The target was a DUF4189 domain-containing protein from Gordonia.

Target sequence: MSMKRLIASVGIAAGLITTGAVAPTTPTADAAGTWGAIAWAYNGRAAGGYGSSTPGPAIREAKRRCGPQCGYFTFHDSCGAIAYQFSYGYNERRTRIARVWGYPSHRSARQAARNRLGWVTRVNSVCSWG

Starting nanobody, numbered sequentially along the chain: QVQLQESGGGLVQAGGSLRLSCVASGRSISTNTMVWFRQAPGKERKFVAAILGSDTSYAESVKGRFTISRDNAKNTVHLQMNSLKPEDTAVYYCHSLDPASRAAYWGKGTQVTVSS

Here is the predicted structure of the unmutated complex.
């Protein structure tokens, strides 16, 4: 049998937006979790949403606060963070961004995002539960 | 594949203590984020406590009263609940999330009832 998969992993953990295999559609006593989202823009604007039983409301709140043109990522039953590193060259700002999720606390999510960049200008975190 | 089984729930008077356990089978949970949630009747599921490695976090309503811990050798997570209040009455669920693969699992829950 052939193996035709080529895994090109990126160093940032934010490759996939959702873990759909584990998030059932309608909340029940044994299935429901909570969702969080971080909306973000390249200029450093970021905002969060949380506390919803599906990803949609968390995304909408994050984007309402960030702006409609903001990108976003989601996570469930955990904390996520985004960190920015702005550095300045001769004529331009250079921007590096780290996005992480799956952490048990604001502190650990922020630290993981910082660790990706070494030093940061901004960091924000959201836990799906607040 | 991970299966989670909670135990240790029951009826207890206010001010009392319970220790919940969540035993995982199938795979090791040592690198997973483990979370306790609770759900009172007619209410949404609420975060209680989480652990990954030595990092822990707690809902404000349980800080100082509840302690999450893990025993990797037994593939088990515990929730020590002290100074219980009637407001702590709920079904308590164990949840496992692998941050790398994003695989996530829920236990079936264990009932905790705190009487006045």
């Amino acid at each position: 049998m052939s193996m035709k998969r080529l895994i090109a992993s990126v160093g940032i953990a934010a490759g996939l937006i959702t873990t759909g295999a584990v998030a059932p559609t309608t909340p029940t006593a044994d299935a429901a979790g909570t969702w969080g989202a971080i909306a973000w823009a390249y200029n450093g604007r970021a905002a969060g949403g949380y506390g919803s039983s599906t990803p949609g409301p968390a995304i909408r709140e994050a984007k309402r606060r960030c702006g409609p043109q903001c990108g976003y990522f989601t996570f469930h039953d955990s904390c996520g963070a985004i960190a920015y590193q702005f550095s300045y060259g001769y004529n331009e700002r250079r921007t590096r961004i780290a996005r992480v999720w799956g952490y048990p606390s604001h502190r650990s999510a922020r630290q993981a995002a910082r660790n990706r960049l070494g030093w940061v200008t901004r960091v924000n975190s959201v836990c799906s539960w607040g | 594949q991970v299966q989670l089984q909670e135990s240790g729930g029951g009826l207890v008077q206010a001010g009392g203590s319970l220790r919940l356990s969540c035993v995982a089978s199938g795979r090791s949970i040592s690198t997973n984020t483990m979370v306790w949630f609770r759900q009172a009747p007619g209410k949404e599921r609420k975060f209680v406590a989480a652990i990954l490695g030595s990092d822990t976090s707690y809902a404000e309503s349980v800080k100082g009263r509840f302690t999450i811990s893990r025993d990797n050798a037994k593939n088990t997570v515990h929730l020590q609940m002290n100074s219980l209040k009637p407001e702590d009455t709920a079904v308590y669920y164990c949840h496992s999330l692998d941050p790398a693969s994003r695989a996530a699992y829920w236990g079936k829950g264990t009932q905790v009832t705190v009487s006045s």

All structures and outcomes described here were predicted by a model, and none was measured.

The first step put glycine in place of the binder's Asp55, a CDR2 residue that formed a salt bridge with target Arg107 and lay against Ser108. Relative to the starting template, the edit made the nanobody a far poorer predicted binder. The model could not place it reliably on the target. Glycine probably gave up the side-chain contacts and loosened the loop as well.

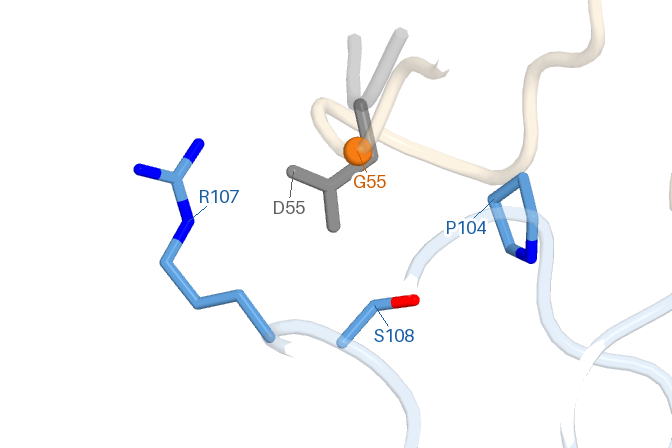
Glycine in place of Asp55, with the old side chain gray, the new residue orange and target Pro104, Arg107 and Ser108 blue. These views use one predicted model apiece and draw its polar contacts as dashes; the text goes by what most predictions agree on, which may be fewer bonds.

The second step put leucine in place of Thr33 in CDR1, which hydrogen-bonded to the backbone of target Gly102 and touched Pro104. Engineered into the template, the edit greatly tightened predicted binding, and it was kept. Leucine lay against target Ser78, Gly102, Tyr103 and Pro104. As the pose shifted, binder Ser57 settled against target Pro104 and binder Leu97 against target Trp101, while binder His95 lost its hydrogen bond to target Asp77. Broader nonpolar contact apparently outweighed the lost hydrogen bonds.

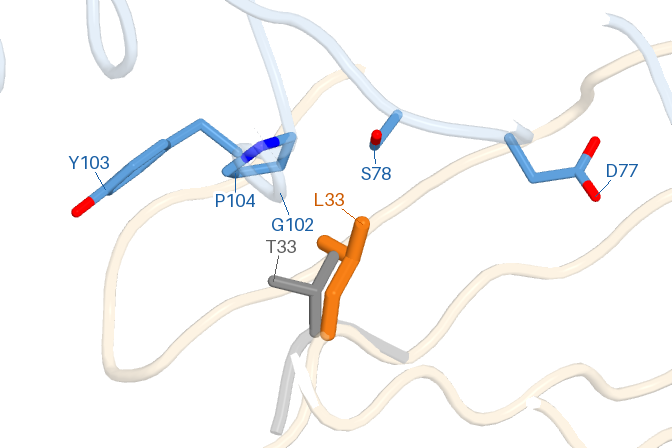
Leucine in place of Thr33, with target Ser78, Gly102, Tyr103 and Pro104.

Next came phenylalanine in place of the binder's Asp55, which in the new template touched only target Ser108. Adding this edit was expected to make binding much weaker. The ring reached target Pro104 as well as Ser108, and in the shifted pose binder Arg45 formed a salt bridge with target Asp77. These gains did not explain the loss, although a small polar side chain may have suited the site better.

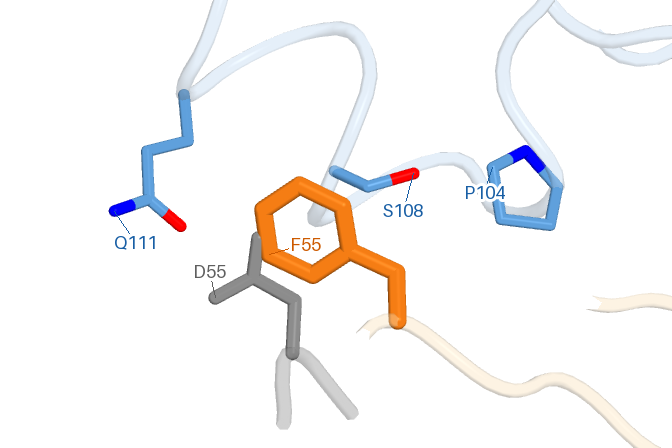
Phenylalanine in place of Asp55, with target Pro104, Ser108 and Gln111.

The fourth step put glycine in place of Ala104 in CDR3, which only grazed target His76. For this edit, the model expected binding to rise, and Gly104 joined Leu33 in the template. The pose shifted, but glycine made equally faint contact with the histidine. The gain may have come from backbone freedom or the room left by the missing methyl group.

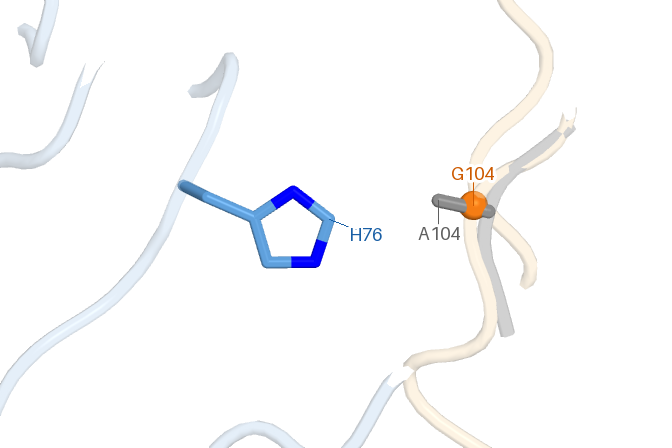
Glycine in place of Ala104 near target His76, with the old binder laid onto the new pose.

The fifth step combined threonine in place of Leu52 with aspartate in place of Ser57, both in CDR2. The leucine rested on target Tyr103 and Pro104, while the serine touched target Pro104 and Ser105 and hydrogen-bonded to the proline's backbone. Relative to the template, the pair made a much poorer predicted binder. No dependable binding geometry emerged. Lost nonpolar contact, a lost hydrogen bond or both could have been responsible.

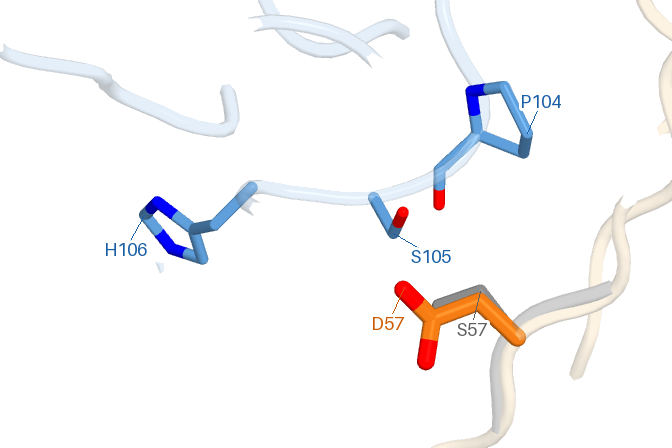
Aspartate in place of Ser57, laid onto the template's pose, with target Pro104, Ser105 and His106.

The sixth step put methionine in place of the binder's Leu33, which sat among target Ser78, Gly102, Tyr103 and Pro104. Engineered into the template, it sharply loosened modelled binding. The variant had no convincing placement. Methionine is also nonpolar, so its longer, more flexible, unbranched shape was the likelier problem.

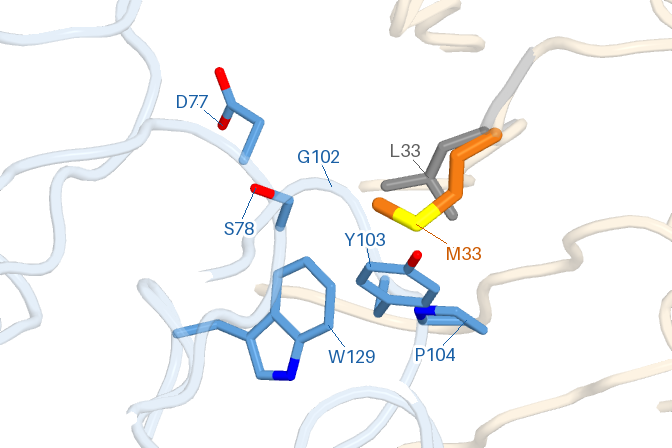
Methionine in place of Leu33, laid onto the template's pose, with target Ser78, Gly102, Tyr103 and Pro104.

Threonine then went in place of Ser101, a CDR3 residue with no consistent target contact. Adding it was predicted to leave binding about the same, and the template kept serine. Although the pose moved, threonine found no lasting partner either, so its extra methyl group probably had little to act on.

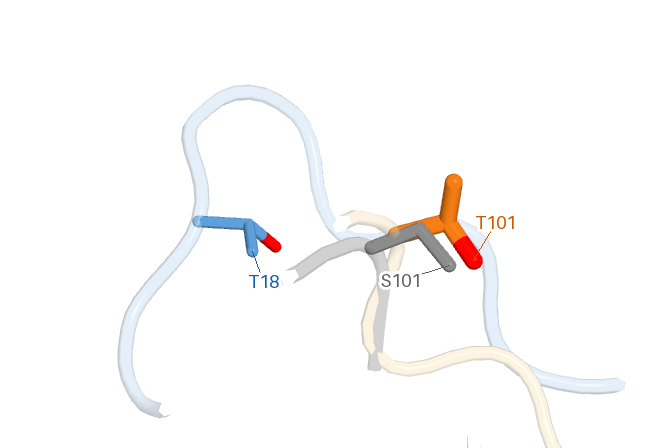
Threonine in place of Ser101, with target Thr18 and the old binder laid onto the new pose.

The eighth step tried aspartate in place of the binder's Ser57 alone, replacing the residue that bonded to the backbone of target Pro104 and touched Ser105. For this edit, the model expected binding to fall steeply. It produced no reliable complex, so this edit sufficed for a loss like that of the fifth step. A serine hydroxyl can donate a hydrogen bond to a backbone carbonyl, whereas a charged aspartate cannot and was probably repelled.

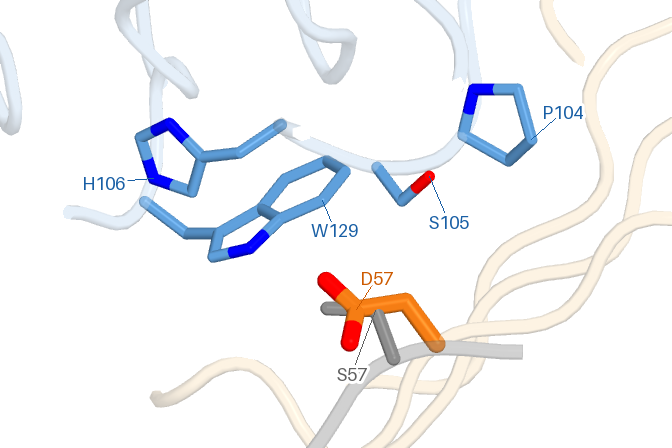
Aspartate in place of Ser57, with target Pro104, Ser105, His106 and Trp129.

The ninth step put glutamine in place of the binder's Gly104, which brushed target His76. Relative to the template, this made a far poorer binder in the prediction. Glutamine lay against that histidine and hydrogen-bonded to it, and the pose shifted. The new contacts did not account for the result; fitting a side chain here may have cost more than they returned.

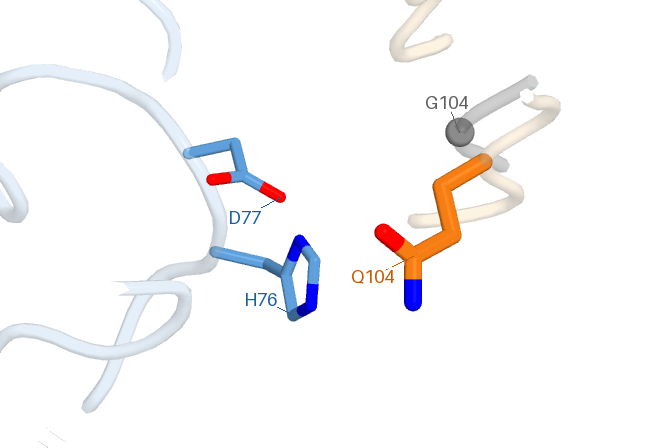
Glutamine in place of Gly104, with target His76 and Asp77.

The tenth step put arginine in place of the same Gly104, at the edge of target His76. Engineered into the template, the edit loosened predicted binding. In a shifted pose, arginine touched and hydrogen-bonded to the histidine and formed a salt bridge with target Asp77. That charge pair may explain why it lost less than glutamine did, but glycine's small size or flexibility still seemed worth more.

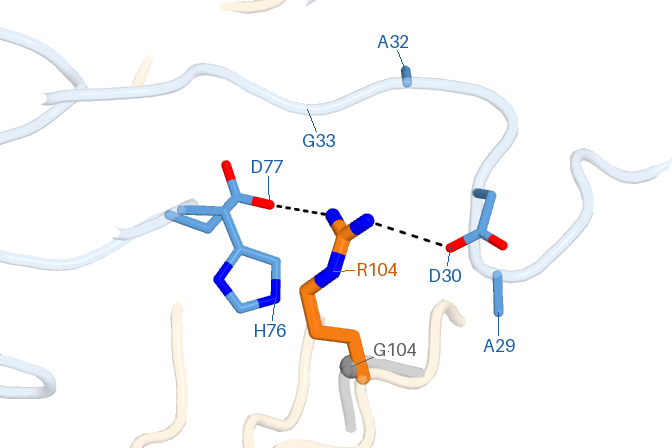
Arginine in place of Gly104, with target His76 and Asp77 and the old binder laid onto the new pose.

The eleventh step paired serine in place of the binder's Leu52 with valine in place of its Arg102. The leucine covered target Tyr103 and Pro104, and the arginine, in CDR3, leaned on target Trp101. Adding both edits was expected to make binding much weaker. The model settled on no clear arrangement. Each edit shortened a side chain that met an aromatic residue, a plausible cause, but their effects could not be separated.

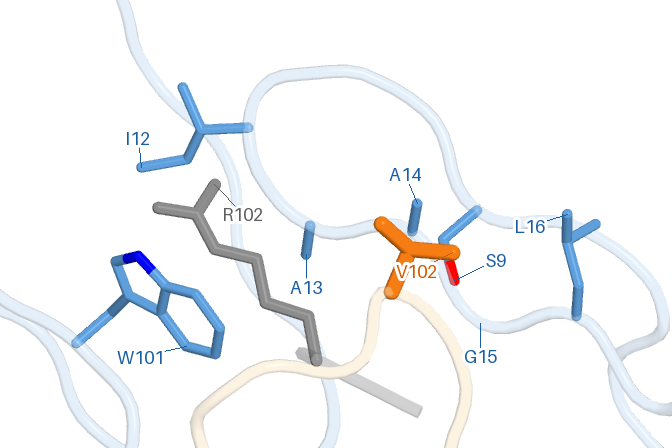
Valine in place of Arg102, laid onto the template's pose, with target residues including Ile12, Leu16 and Trp101.

The twelfth step put phenylalanine in place of the binder's Leu33, which contacted target Ser78 and the stretch from Gly102 to Pro104. For this edit, the model expected a large fall in binding. No trustworthy pose was found. The rigid ring was probably too bulky for the space, suggesting, as methionine had, that shape mattered more than hydrophobicity alone.

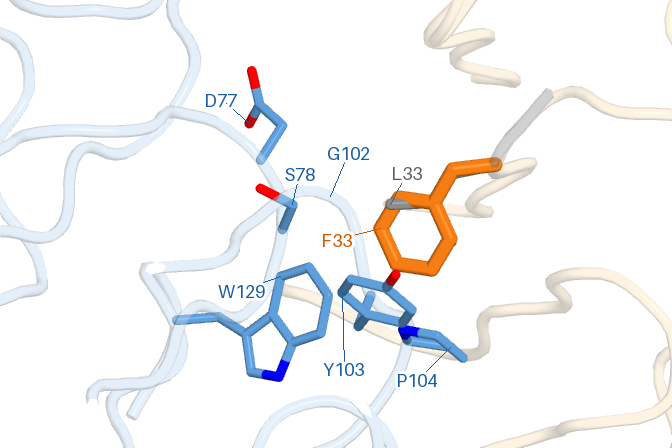
Phenylalanine in place of Leu33, laid onto the template's pose, with target Ser78, Gly102, Tyr103 and Pro104.

Lysine then went in place of Leu97, the CDR3 residue resting against target Trp101. Relative to the template, the edit made a much poorer predicted binder. Its position on the target was left uncertain. Lysine likely sacrificed a snug nonpolar contact with the tryptophan and brought in a charge that was costly to shield from water.

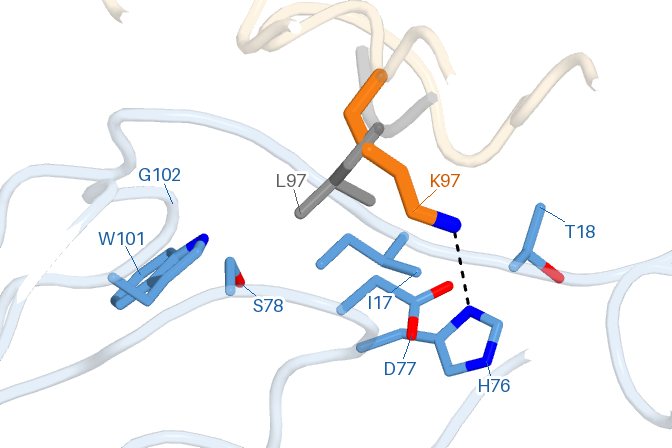
Lysine in place of Leu97, with target His76, Asp77, Ser78, Trp101 and Gly102.

The fourteenth step put threonine back in place of the binder's Leu33 and arginine in place of Pro99 in CDR3. The leucine touched target Ser78, Gly102, Tyr103 and Pro104, while the proline only skimmed target Trp101. Engineered into the template, the pair tightened predicted binding, and both edits were carried forward. Threonine regained its hydrogen bond to the backbone of target Gly102 and touched Pro104. Arginine lay along target Gly102 and Tyr103 and hydrogen-bonded to the tyrosine.

In the shifted pose, binder Ala50 met target Trp129, binder Leu97 met target Gly102, and binder Arg102 bonded to the backbone of target Thr74. Binder Ser57 lost its packing against target Pro104 but kept the hydrogen bond. Arg99 may have taken over surface that Leu33 had covered, although neither edit was tried alone on this template.

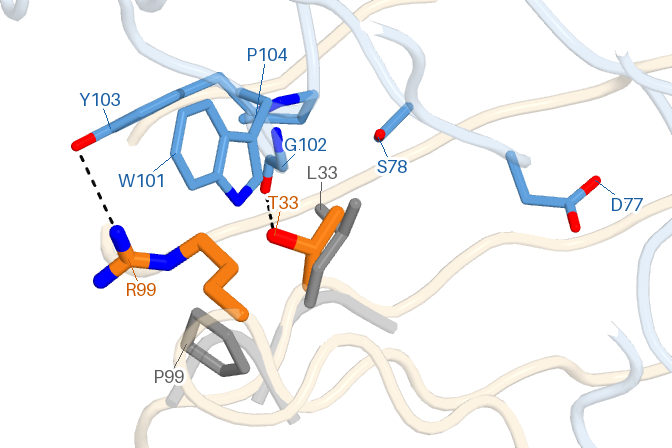
Threonine in place of Leu33 and arginine in place of Pro99, with target Trp101, Gly102, Tyr103 and Pro104.

The fifteenth step put histidine in place of Arg99 and tyrosine in place of Ala103, both in CDR3. The arginine engaged target Gly102 and Tyr103, whereas the alanine had no regular partner. Adding the pair was predicted to make binding far weaker. The complex could not be modelled with confidence. Histidine may have lacked arginine's reach, or tyrosine may have crowded the loop.

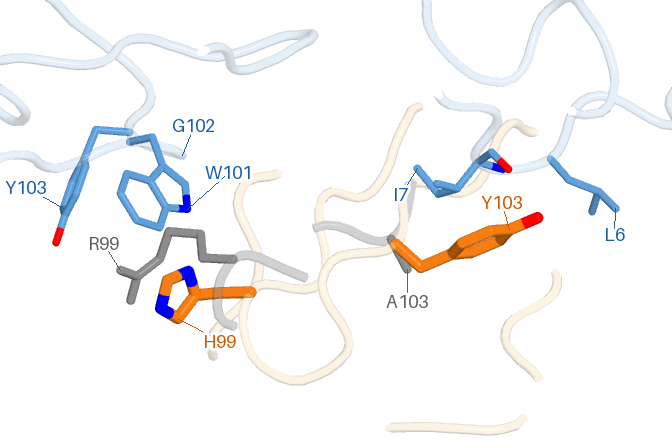
Histidine in place of Arg99 and tyrosine in place of Ala103, laid onto the template's pose, with target Trp101, Gly102 and Tyr103.

The sixteenth step put threonine in place of the binder's Arg102 and glutamate in place of its Gly104. The arginine lay on target Trp101, bonded to the backbone of Thr74 and used its own backbone to bond to His76, which the glycine scarcely reached. For these edits, the model expected binding to fall sharply. The nanobody adopted a different pose, with threonine against target Asn43 and Gly44 and glutamate touching and hydrogen-bonding to target Tyr88. Losing the arginine's contacts or bringing a negative charge near target Asp77 could each have disfavored the earlier site.

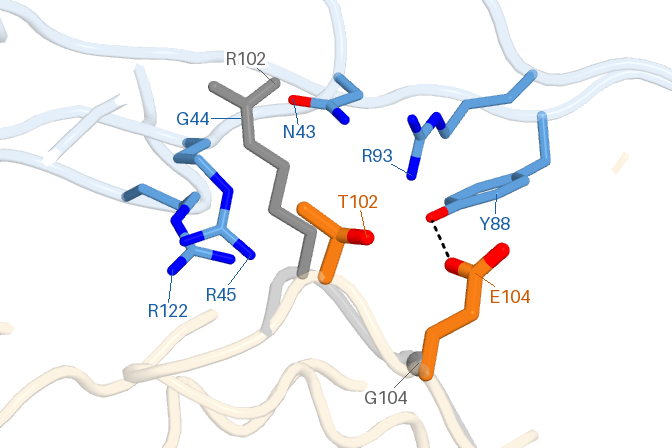
Threonine in place of Arg102 and glutamate in place of Gly104, with target Asn43, Gly44 and Tyr88 and the old binder laid onto the new pose.

The best design came from the fourteenth step and differed from the start only by arginine in place of Pro99 and glycine in place of Ala104. It was predicted to bind far better than the starting nanobody, with a confidently modelled interface.

Final sequence: QVQLQESGGGLVQAGGSLRLSCVASGRSISTNTMVWFRQAPGKERKFVAAILGSDTSYAESVKGRFTISRDNAKNTVHLQMNSLKPEDTAVYYCHSLDRASRAGYWGKGTQVTVSS

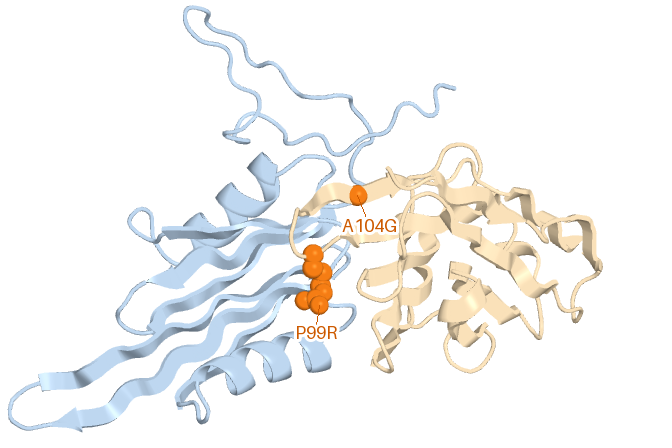
The final complex, with the target pale blue, the binder pale orange and the changed residues Arg99 and Gly104 as orange spheres.

Overall, the predictions favored a binder that covered the target strand from Trp101 to Tyr103 and the adjoining Pro104. In CDR3, this meant nonpolar Leu97 and the long side chains of Arg99 and Arg102, which combined packing with hydrogen bonds. Binder position 33 suited a compact, branched residue: leucine alongside Pro99, or threonine alongside Arg99. In CDR2, the favored set was nonpolar Leu52, a hydroxyl at 57 for the target backbone, and aspartate at 55 beside target Ser108. The evidence for binder positions 52, 99 and 102 came only from paired edits. Unedited residues completed the interface, with binder Val35, Phe47 and Ala50 on target Trp129, binder Phe37 and His95 on target Asp77, and binder Trp106 on target Ala31 to Gly33.

On the binder, the predictions disfavored methionine or phenylalanine at 33, glycine or phenylalanine at 55, aspartate at 57 and lysine at 97. At binder position 104 they preferred glycine to every side chain tried, even those that added hydrogen bonds or a salt bridge.